# Gripping an Acidic Helix Pair: A Nanobody Against an ABC Transporter

How does a small protein hold a surface crowded with negative charge, where greasy and aromatic patches are few? That is the problem posed here by an ABC transporter, a member of a family that uses ATP to drive transport; the sequence may be one domain of it. The binder is a nanobody, which makes contact mainly through three loops, CDR1 to CDR3. No assay stands behind these pages: structures and effects on binding alike are a model's predictions.

Target sequence: MGNILEIKDLSKNFKGLKAVDGVSFAVEEGGITGLIGSNGAGKTTVFNMISGVFPPTAGHIIYKNKEITGMKPYHYTSMGIARTFQIMKPLASMSVLDNVASGALYGRKKYKSVKEAKEYAEEILHFTGLYERKDWLPGEMGTPFKKRLELARALATDPDMLLLDEVMAGLNPTETDEAVELIRKINENGTTILLIEHVMRAVANLCQKVVVMHHGEKITEGTPEMVMNDPYVIEIYLGKEEH

Starting nanobody: QVQLQESGGGLVAAGGSLRLSCAASGNTDSIKITGWYRQAPGKERELVASIFSGGLADYADSVKGRFTISRDNAKNTVYLAMASLKPEDTAVYYCAAAPLGDYGFNELDPDDYDYWGQGTQVTVSS

Computed backbone of the complex, before any changes:
């Protein structure tokens, strides 16, 4: 299997700040790749450029051997790229089922009717463990189930690659283990995953490759074991912990 | 009504492969999940793998990486490709199907399935 995504010398400047500076890495098709680093390291800026929120200042984004650099967000869904988003209005006033059905309708599969899209959404709710709450509003659920809903909505778009942005934030260890298992099941169904996480246990459990960013630059990459034993990576995280 | 017919069982040496088929007939549009279960002598029926009509699949830990569940919607048939078979895989394998309902979990309990096949024997010799 080759790479589904290649990031080549990617840079982003915001009015004199190099938020991302010459970053290169690849995401292997069918794998789970982690993008880690301290807050402000540029991780979310990289996700924003991949998903078309804003264009890079320089560099290239190659997806399935095709240049997608600078494409608008509405194009990436049709290409099979999905990203998790925090649930905001108007989605917060829609049921769990309707949130996921909106993802199915927004995605790249064509449905004969809204009813058919809702039937698929119900399958996703079963798969993600949300079916009992299908008629709830998101605000009626605690953080673990809100995170599951964000993931379920993204999955409903029928992605080949899924961008996960801190989907385990605020979870206790048991809830984290459940999230890890769900992400593994999604990957085992053929979805390639690129994830931003701060929960190192989850990164070690899920990822085959980890890319480390610091101050807008890639520091190193490798297996979770190699990265977590890298003296420079340890130094960066020890300095963070001292604050 | 839906009728399920399994096929493809038999005797195979350890390390060998088999492919089970589950053909559905009748009112098949109502089926939204199909599962393979197995039951060894003296044990409870256990989930092996399941697949939604939309293609999402789940596997028991004991078969992960060795078994693959798939579907052909045009033929109304679900397959279980079994590789690297072990003596402990010896069991009667049952196909089961259901519409979606108020089950609430990633996998369904055997009691949640509306339709069951007659079963097909898989025997793995040492």
């Amino acid at each position: 299997m080759g790479n589904i995504l290649e990031i080549k010398d990617l840079s982003k400047n915001f009015k004199g700040l190099k938020a991302v500076d010459g970053v290169s890495f690849a995401v292997e098709e069918g794998g789970i790749t982690g993008l880690i680093g301290s807050n402000g390291a540029g991780k979310t800026t990289v996700f924003n450029m991949i998903s078309g929120v804003f264009p890079p200042t320089a560099g290239h984004i190659i997806y399935k051997n095709k240049e997608i650099t600078g494409m608008k967000p509405y194009h990436y869904t049709s290409m099979g790229i999905a990203r998790t988003f925090q649930i905001m209005k108007p989605l917060a006033s829609m049921s769990v089922l309707d949130n996921v059905a909106s993802g199915a309708l927004y995605g790249r599969k064509k449905y004969k009717s809204v009813k058919e899209a809702k039937e698929y959404a119900e399958e996703i709710l079963h798969f993600t463990g949300l079916y009992e709450r299908k008629d709830w509003l998101p605000g009626e659920m605690g953080t673990p189930f809100k995170k599951r809903l964000e993931l379920a909505r993204a999955l409903a778009t029928d992605p080949d690659m899924l961008l996960l942005d801190e989907v385990m934030a605020g979870l206790n260890p048991t809830e984290t283990d459940e999230a890890v298992e769900l992400i593994r099941k999604i990957n085992e169904n053929g979805t390639t995953i690129l994830l931003i996480e701060h929960v190192m246990r989850a990164v070690a459990n899920l990822c085959q490759k980890v890319v480390v960013m610091h101050h807008g630059e890639k520091i190193t990459e490798g297996t979770p074991e190699m990265v977590m034993n890298d003296p420079y990576v340890i130094e960066i995280y020890l300095g963070k912990e001292e604050h | 009504q839906v009728q399920l017919q399994e096929s493809g069982g038999g005797l195979v040496a350890a390390g060998g492969s088999l492919r089970l088929s589950c053909a559905a007939s009748g009112n098949t549009d109502s089926i939204k999940i199909t599962g393979w279960y197995r039951q060894a002598p003296g044990k409870e029926r256990e989930l092996v793998a399941s697949i939604f009509s939309g293609g999402l699949a789940d596997y028991a830990d004991s078969v992960k990486g060795r078994f693959t569940i798939s579907r052909d919607n045009a033929k109304n048939t679900v397959y279980l490709a079994m590789a690297s078979l072990k003596p402990e895989d010896t069991a009667v394998y049952y196909c089961a199907a259901a519409p979606l309902g108020d089950y609430g979990f990633n996998e369904l309990d055997p009691d949640d399935y509306d339709y069951w096949g007659q079963g097909t024997q898989v025997t793995v010799s040492s």

Residue numbers simply count along each chain, not by an antibody scheme. On the target, one helix carries E119, E122 and E123 beside H126 and F127. A second offers E178, E181 and E188, with L182 and K185 among them. A binder must answer the charge, yet also find the greasy spots.

## CDR2 and CDR3 at the helices

Say whether G55Q/L56Q helps or hurts the binder's predicted binding to the target. Both residues sit in CDR2, and the model cannot place the starting design reliably, so their contacts are unknown.

Prediction: Hurts. The candidate ranks plainly weaker, and the starting design stays the current lead. The new pose is no more trustworthy. Trading greasy leucine for polar glutamine may contribute, but the two changes are not separated.

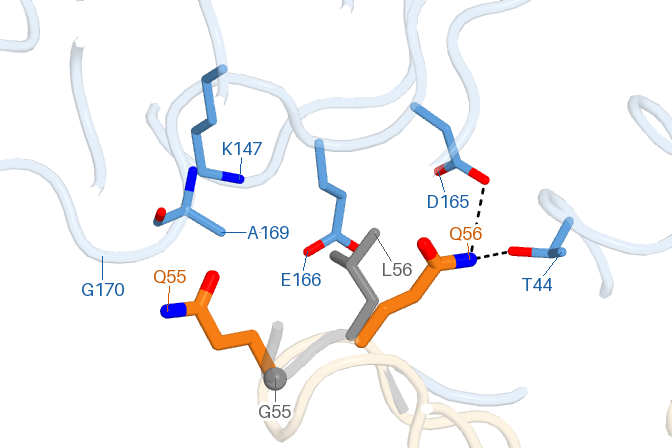
The G55Q/L56Q change in close-up, old side chains gray and new ones orange, with target residues T44, K147, D165, E166, A169 and G170 in blue. These views use one predicted model apiece and draw its polar contacts as dashes; the text counts only contacts that most of the models share.

Does A57L weaken predicted binding? A57 is a small CDR2 residue, and its contacts in the lead are still unresolved.

Prediction: Yes, it does, plainly, so A57 stays. No reliable pose emerges to explain why; leucine's extra bulk may be hard to fit here.

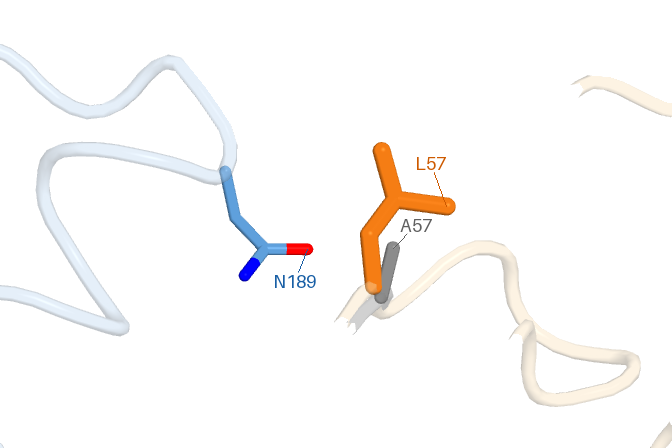
The A57L change in close-up, with target residue N189.

I need a binder at least as good as the current lead. Does the L100F candidate clear that bar? L100 is in CDR3, and its partners are not yet dependably modelled.

Prediction: No, it is expected to fall plainly short, and L100 is kept. Again the pose is too uncertain to read contacts from. Perhaps the larger aromatic ring does not fit where leucine does.

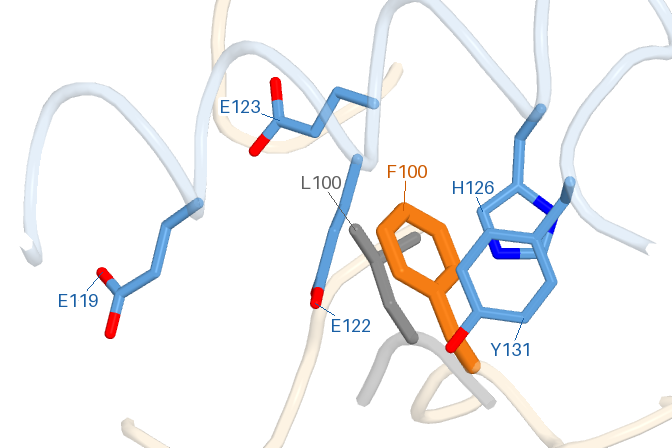
The L100F change in close-up, with target residues E119, E122, E123, H126 and Y131.

## Around E123 and H126

Would the F52Y candidate bind the target weaker than the current lead, or stronger? F52 is an aromatic CDR2 residue, with no trustworthy contacts to report. The change adds one hydroxyl group to the ring.

Prediction: Stronger, most likely, and by a plain margin; F52Y is carried forward. The pose now becomes readable, with Y52 lying against the target's E123, H126 and F127. Tyrosine keeps the aromatic ring and adds polarity, which probably suits this mixed surface.

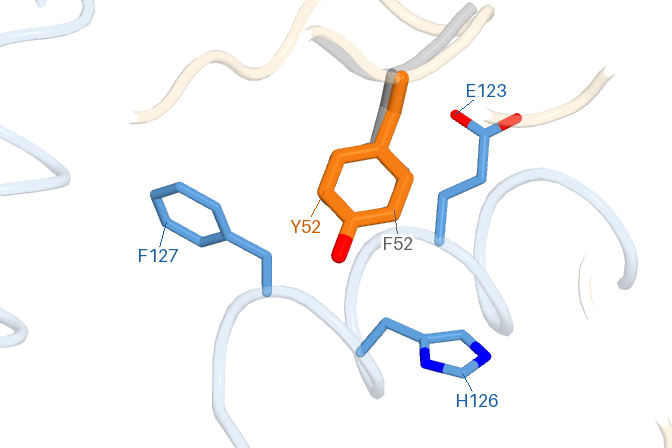
The F52Y change in close-up, with target residues E123, H126 and F127.

Could L100T cost the binder some of its predicted grip on the target? In the current lead, L100 rests against H126.

Prediction: Yes, the grip plainly loosens, and L100 remains. The confident pose disappears. Threonine is smaller and more polar, so it likely offers less greasy surface to H126.

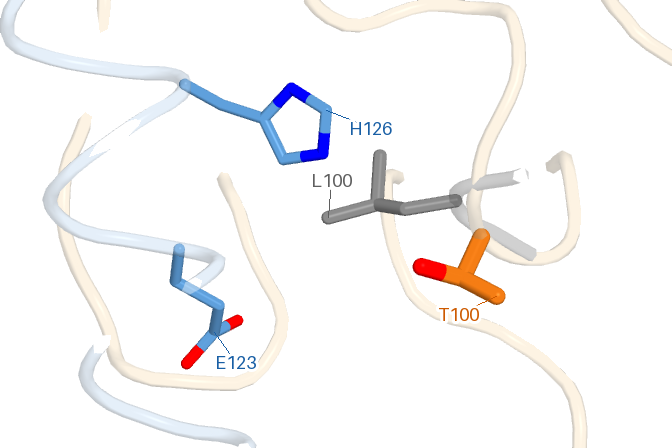
The L100T change in close-up, with target residues E123 and H126.

Is the G54N/F105S candidate a stronger or weaker binder than the current lead? In CDR2, the backbone of G54 hydrogen-bonds to E123. In CDR3, F105 only grazes H126.

Prediction: Weaker, by a large margin, so neither change is kept. The model no longer settles on a pose. Losing the greasy ring of F105 may matter, but the pair cannot be split into separate effects.

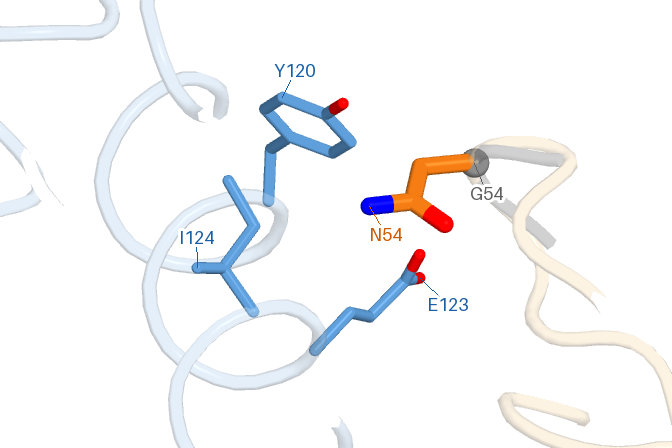
The G54N change in close-up, with the candidate laid onto the earlier design's pose and target residues Y120, E123 and I124 shown.

Say whether Y52H helps or hurts predicted binding. Y52 lies against E123, H126 and F127; histidine would keep a ring, but a smaller and more polar one.

Prediction: Hurts, and badly. Y52 stays in the lead. No dependable contacts survive in the model, and the likely reason is that histidine covers less of this surface than tyrosine.

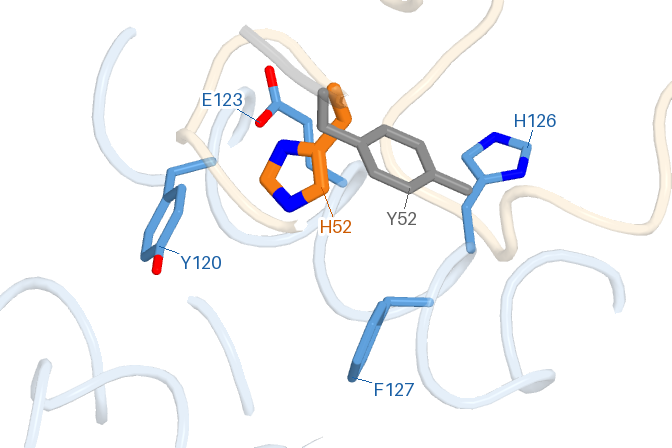
The Y52H change in close-up, with the candidate laid onto the earlier design's pose and target residues Y120, E123, H126 and F127 shown.

## From E119 across to N189

Does K32R weaken predicted binding? K32, in CDR1, forms a salt bridge with the target's E119. Arginine carries the same positive charge on a different, broader head group.

Prediction: No, it strengthens it plainly, and R32 joins the lead. The salt bridge with E119 is still there, so the listed contact alone does not explain the gain. Arginine's broader charged group may simply suit this acidic helix better.

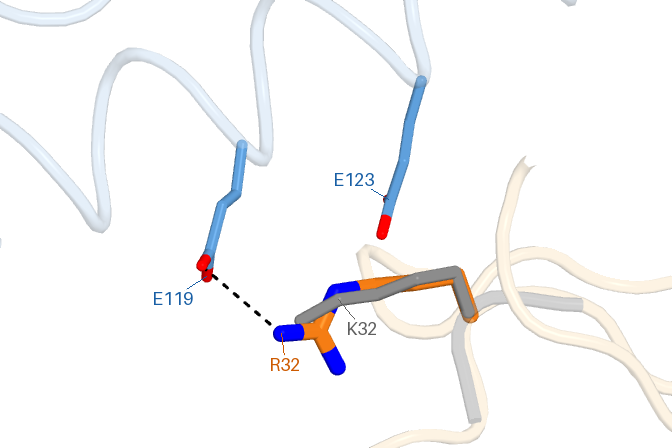
The K32R change in close-up, with target residues E119 and E123.

I need a binder at least as good as the current lead. Does the N106G candidate clear that bar? N106 is in CDR3 and has no steady contact with the target.

Prediction: Yes, it is expected to surpass it plainly, and G106 is carried forward. G106 touches nothing steadily either. Elsewhere, R32 gains a salt bridge with E122, and Y52 gains hydrogen bonds to H126 and to the backbone of F127, while the backbone of G101 loses one to Y131. The smaller residue may let the loop resettle, though the contacts do not prove it.

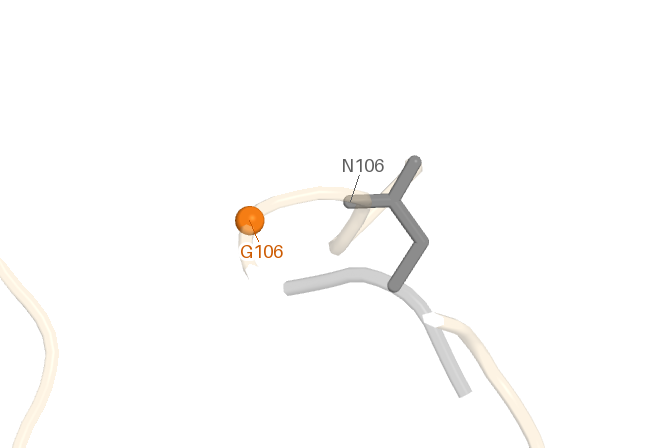
The N106G change in close-up, with the old binder laid onto the new pose and no target residue close enough to be drawn.

Would the A57V candidate bind weaker than the current lead, or stronger? The backbone of A57 hydrogen-bonds to N189, and valine adds modest bulk.

Prediction: Probably neither; the two come out roughly equal, and A57 stays. The bond to N189 persists, as a backbone contact can when only the side chain changes. R32 no longer lies against E119.

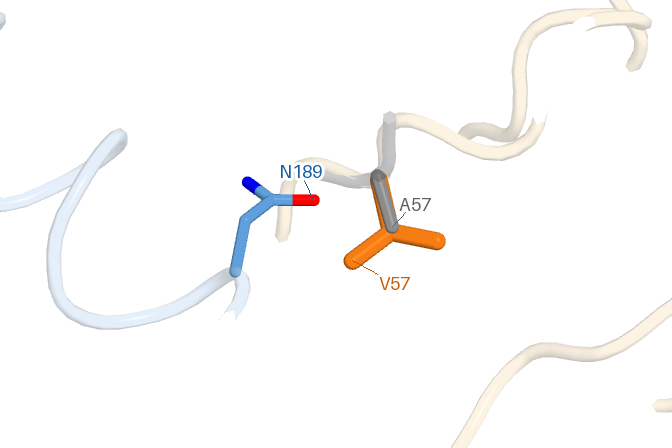
The A57V change in close-up, with target residue N189.

## Between the two helices

Could G54I/G106W cost the binder some of its predicted grip? The backbone of G54 hydrogen-bonds to E123, while G106 has no steady contact. Both glycines would gain large, greasy side chains.

Prediction: No, the grip plainly tightens, and both changes enter the lead. I54 keeps the backbone bond and now covers Y120, E123 and I124. W106 reaches E181, L182 and K185 on the other helix. The added greasy surface probably helps, but the share owed to each change is unknown.

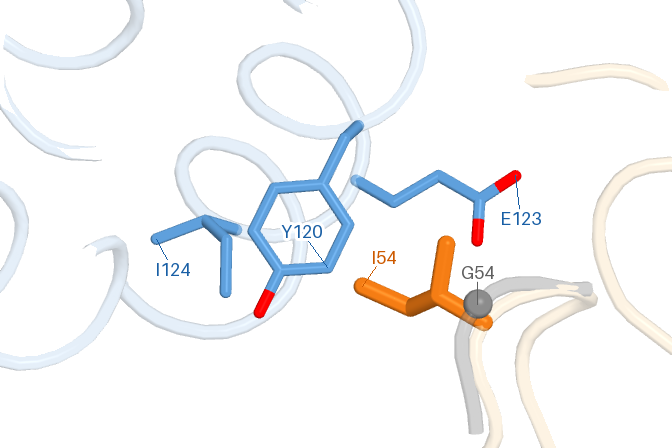
The G54I change in close-up, with target residues Y120, E123 and I124.

Is the L56R candidate a stronger or weaker binder than the current lead? L56, in CDR2, nestles against F127 and N189.

Prediction: Weaker, by a large margin, so L56 remains. The model loses its confident pose. Arginine puts a charge where leucine met F127, a likely poor trade.

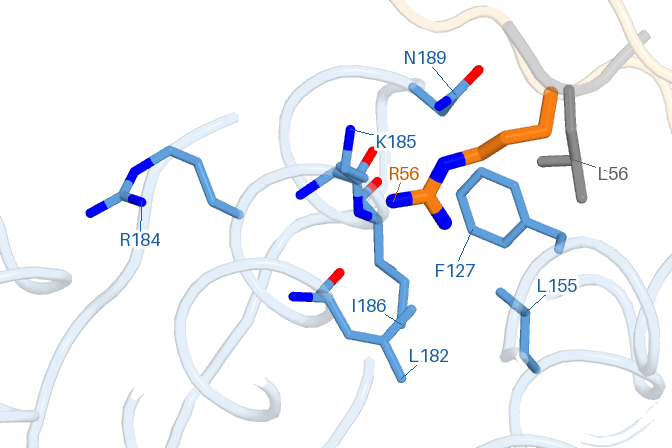
The L56R change in close-up, with the candidate laid onto the earlier design's pose and target residues F127, L155, L182, R184, K185, I186 and N189 shown.

Say whether G104K helps or hurts predicted binding. G104, in CDR3, makes only slight contact with H126.

Prediction: Helps, plainly, and K104 is carried forward. It lightly meets E178, and its positive charge probably suits that acidic neighbor. W106 also gains contact with F127, though D102 now sits near E132, negative beside negative.

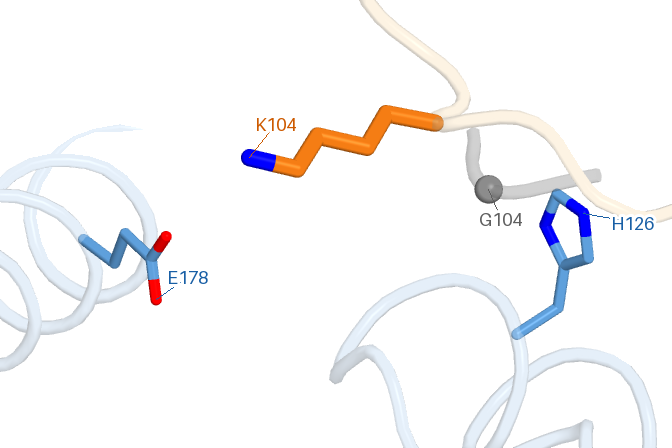
The G104K change in close-up, with target residues H126 and E178.

Does Y52R/I54F weaken predicted binding? Y52 covers E123, H126 and F127, with hydrogen bonds to H126 and the backbone of F127. I54 covers Y120, E123 and I124, and its backbone bonds to E123.

Prediction: Yes, severely, so Y52 and I54 stay. R52 still meets E123, F127 and H126 but sits near K185, where like charges probably repel. F54 gains E116 and E119 yet loses I124. The backbones of G101 and Y103 also lose their bonds to H126. The two changes cannot be judged apart.

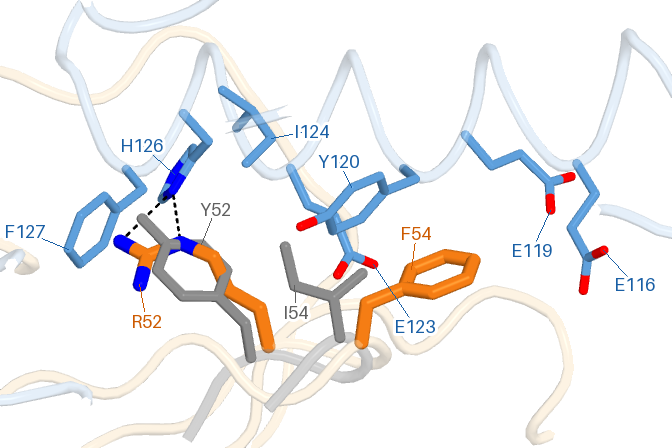
The Y52R/I54F change in close-up, with target residues E116, E119, Y120, E123, I124, H126 and F127.

I need a binder at least as good as the current lead. Does the I33G candidate clear that bar? I33, in CDR1, makes only faint contact with H126.

Prediction: No, it is expected to fall far short, and I33 is kept. G33 has no steady contact, F105 comes away from F127, and W106 from E181. I33 itself touches so little that its greasy bulk may matter more for supporting the loops.

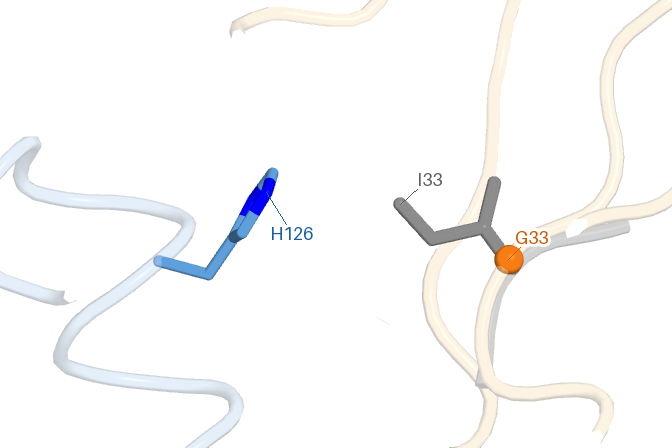
The I33G change in close-up, with target residue H126.

## What this target wants from a binder

The best design is the lead that carries K32R, F52Y, G54I, G104K and tryptophan at 106. It is predicted to bind far more strongly than the starting nanobody.

Final nanobody: QVQLQESGGGLVAAGGSLRLSCAASGNTDSIRITGWYRQAPGKERELVASIYSIGLADYADSVKGRFTISRDNAKNTVYLAMASLKPEDTAVYYCAAAPLGDYKFWELDPDDYDYWGQGTQVTVSS

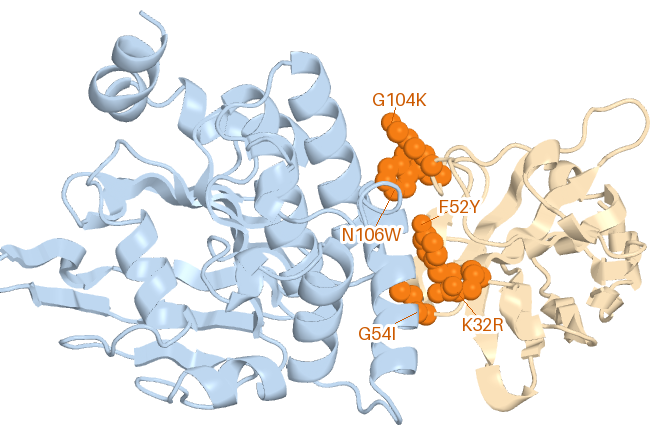
The whole final complex, with the target in pale blue, the binder in pale orange and the side chains that differ from the start as orange spheres.

The predictions favor positive charge at the acidic edges: arginine at 32, which in the final model bridges E122 and E123, and, more lightly, lysine at 104 near E178. Charge does not pay everywhere, since arginine at 56 is expected to be very costly.

Position 52 calls for tyrosine, an aromatic ring with some polarity. Phenylalanine and histidine both rank below it, and arginine does too, though only in a paired change. Greasy side chains are favored at 56 and 100, where leucine outranks every replacement tried, including a bulkier ring at 100. Isoleucine at 54 and tryptophan at 106 look valuable together, but their separate worth is untested. Position 57 should stay small: valine is tolerated, leucine is not. I33 deserves protection despite its faint contact.

Above all, avoid polar or charged replacements at the greasy contacts, and avoid judging a residue only by what it touches.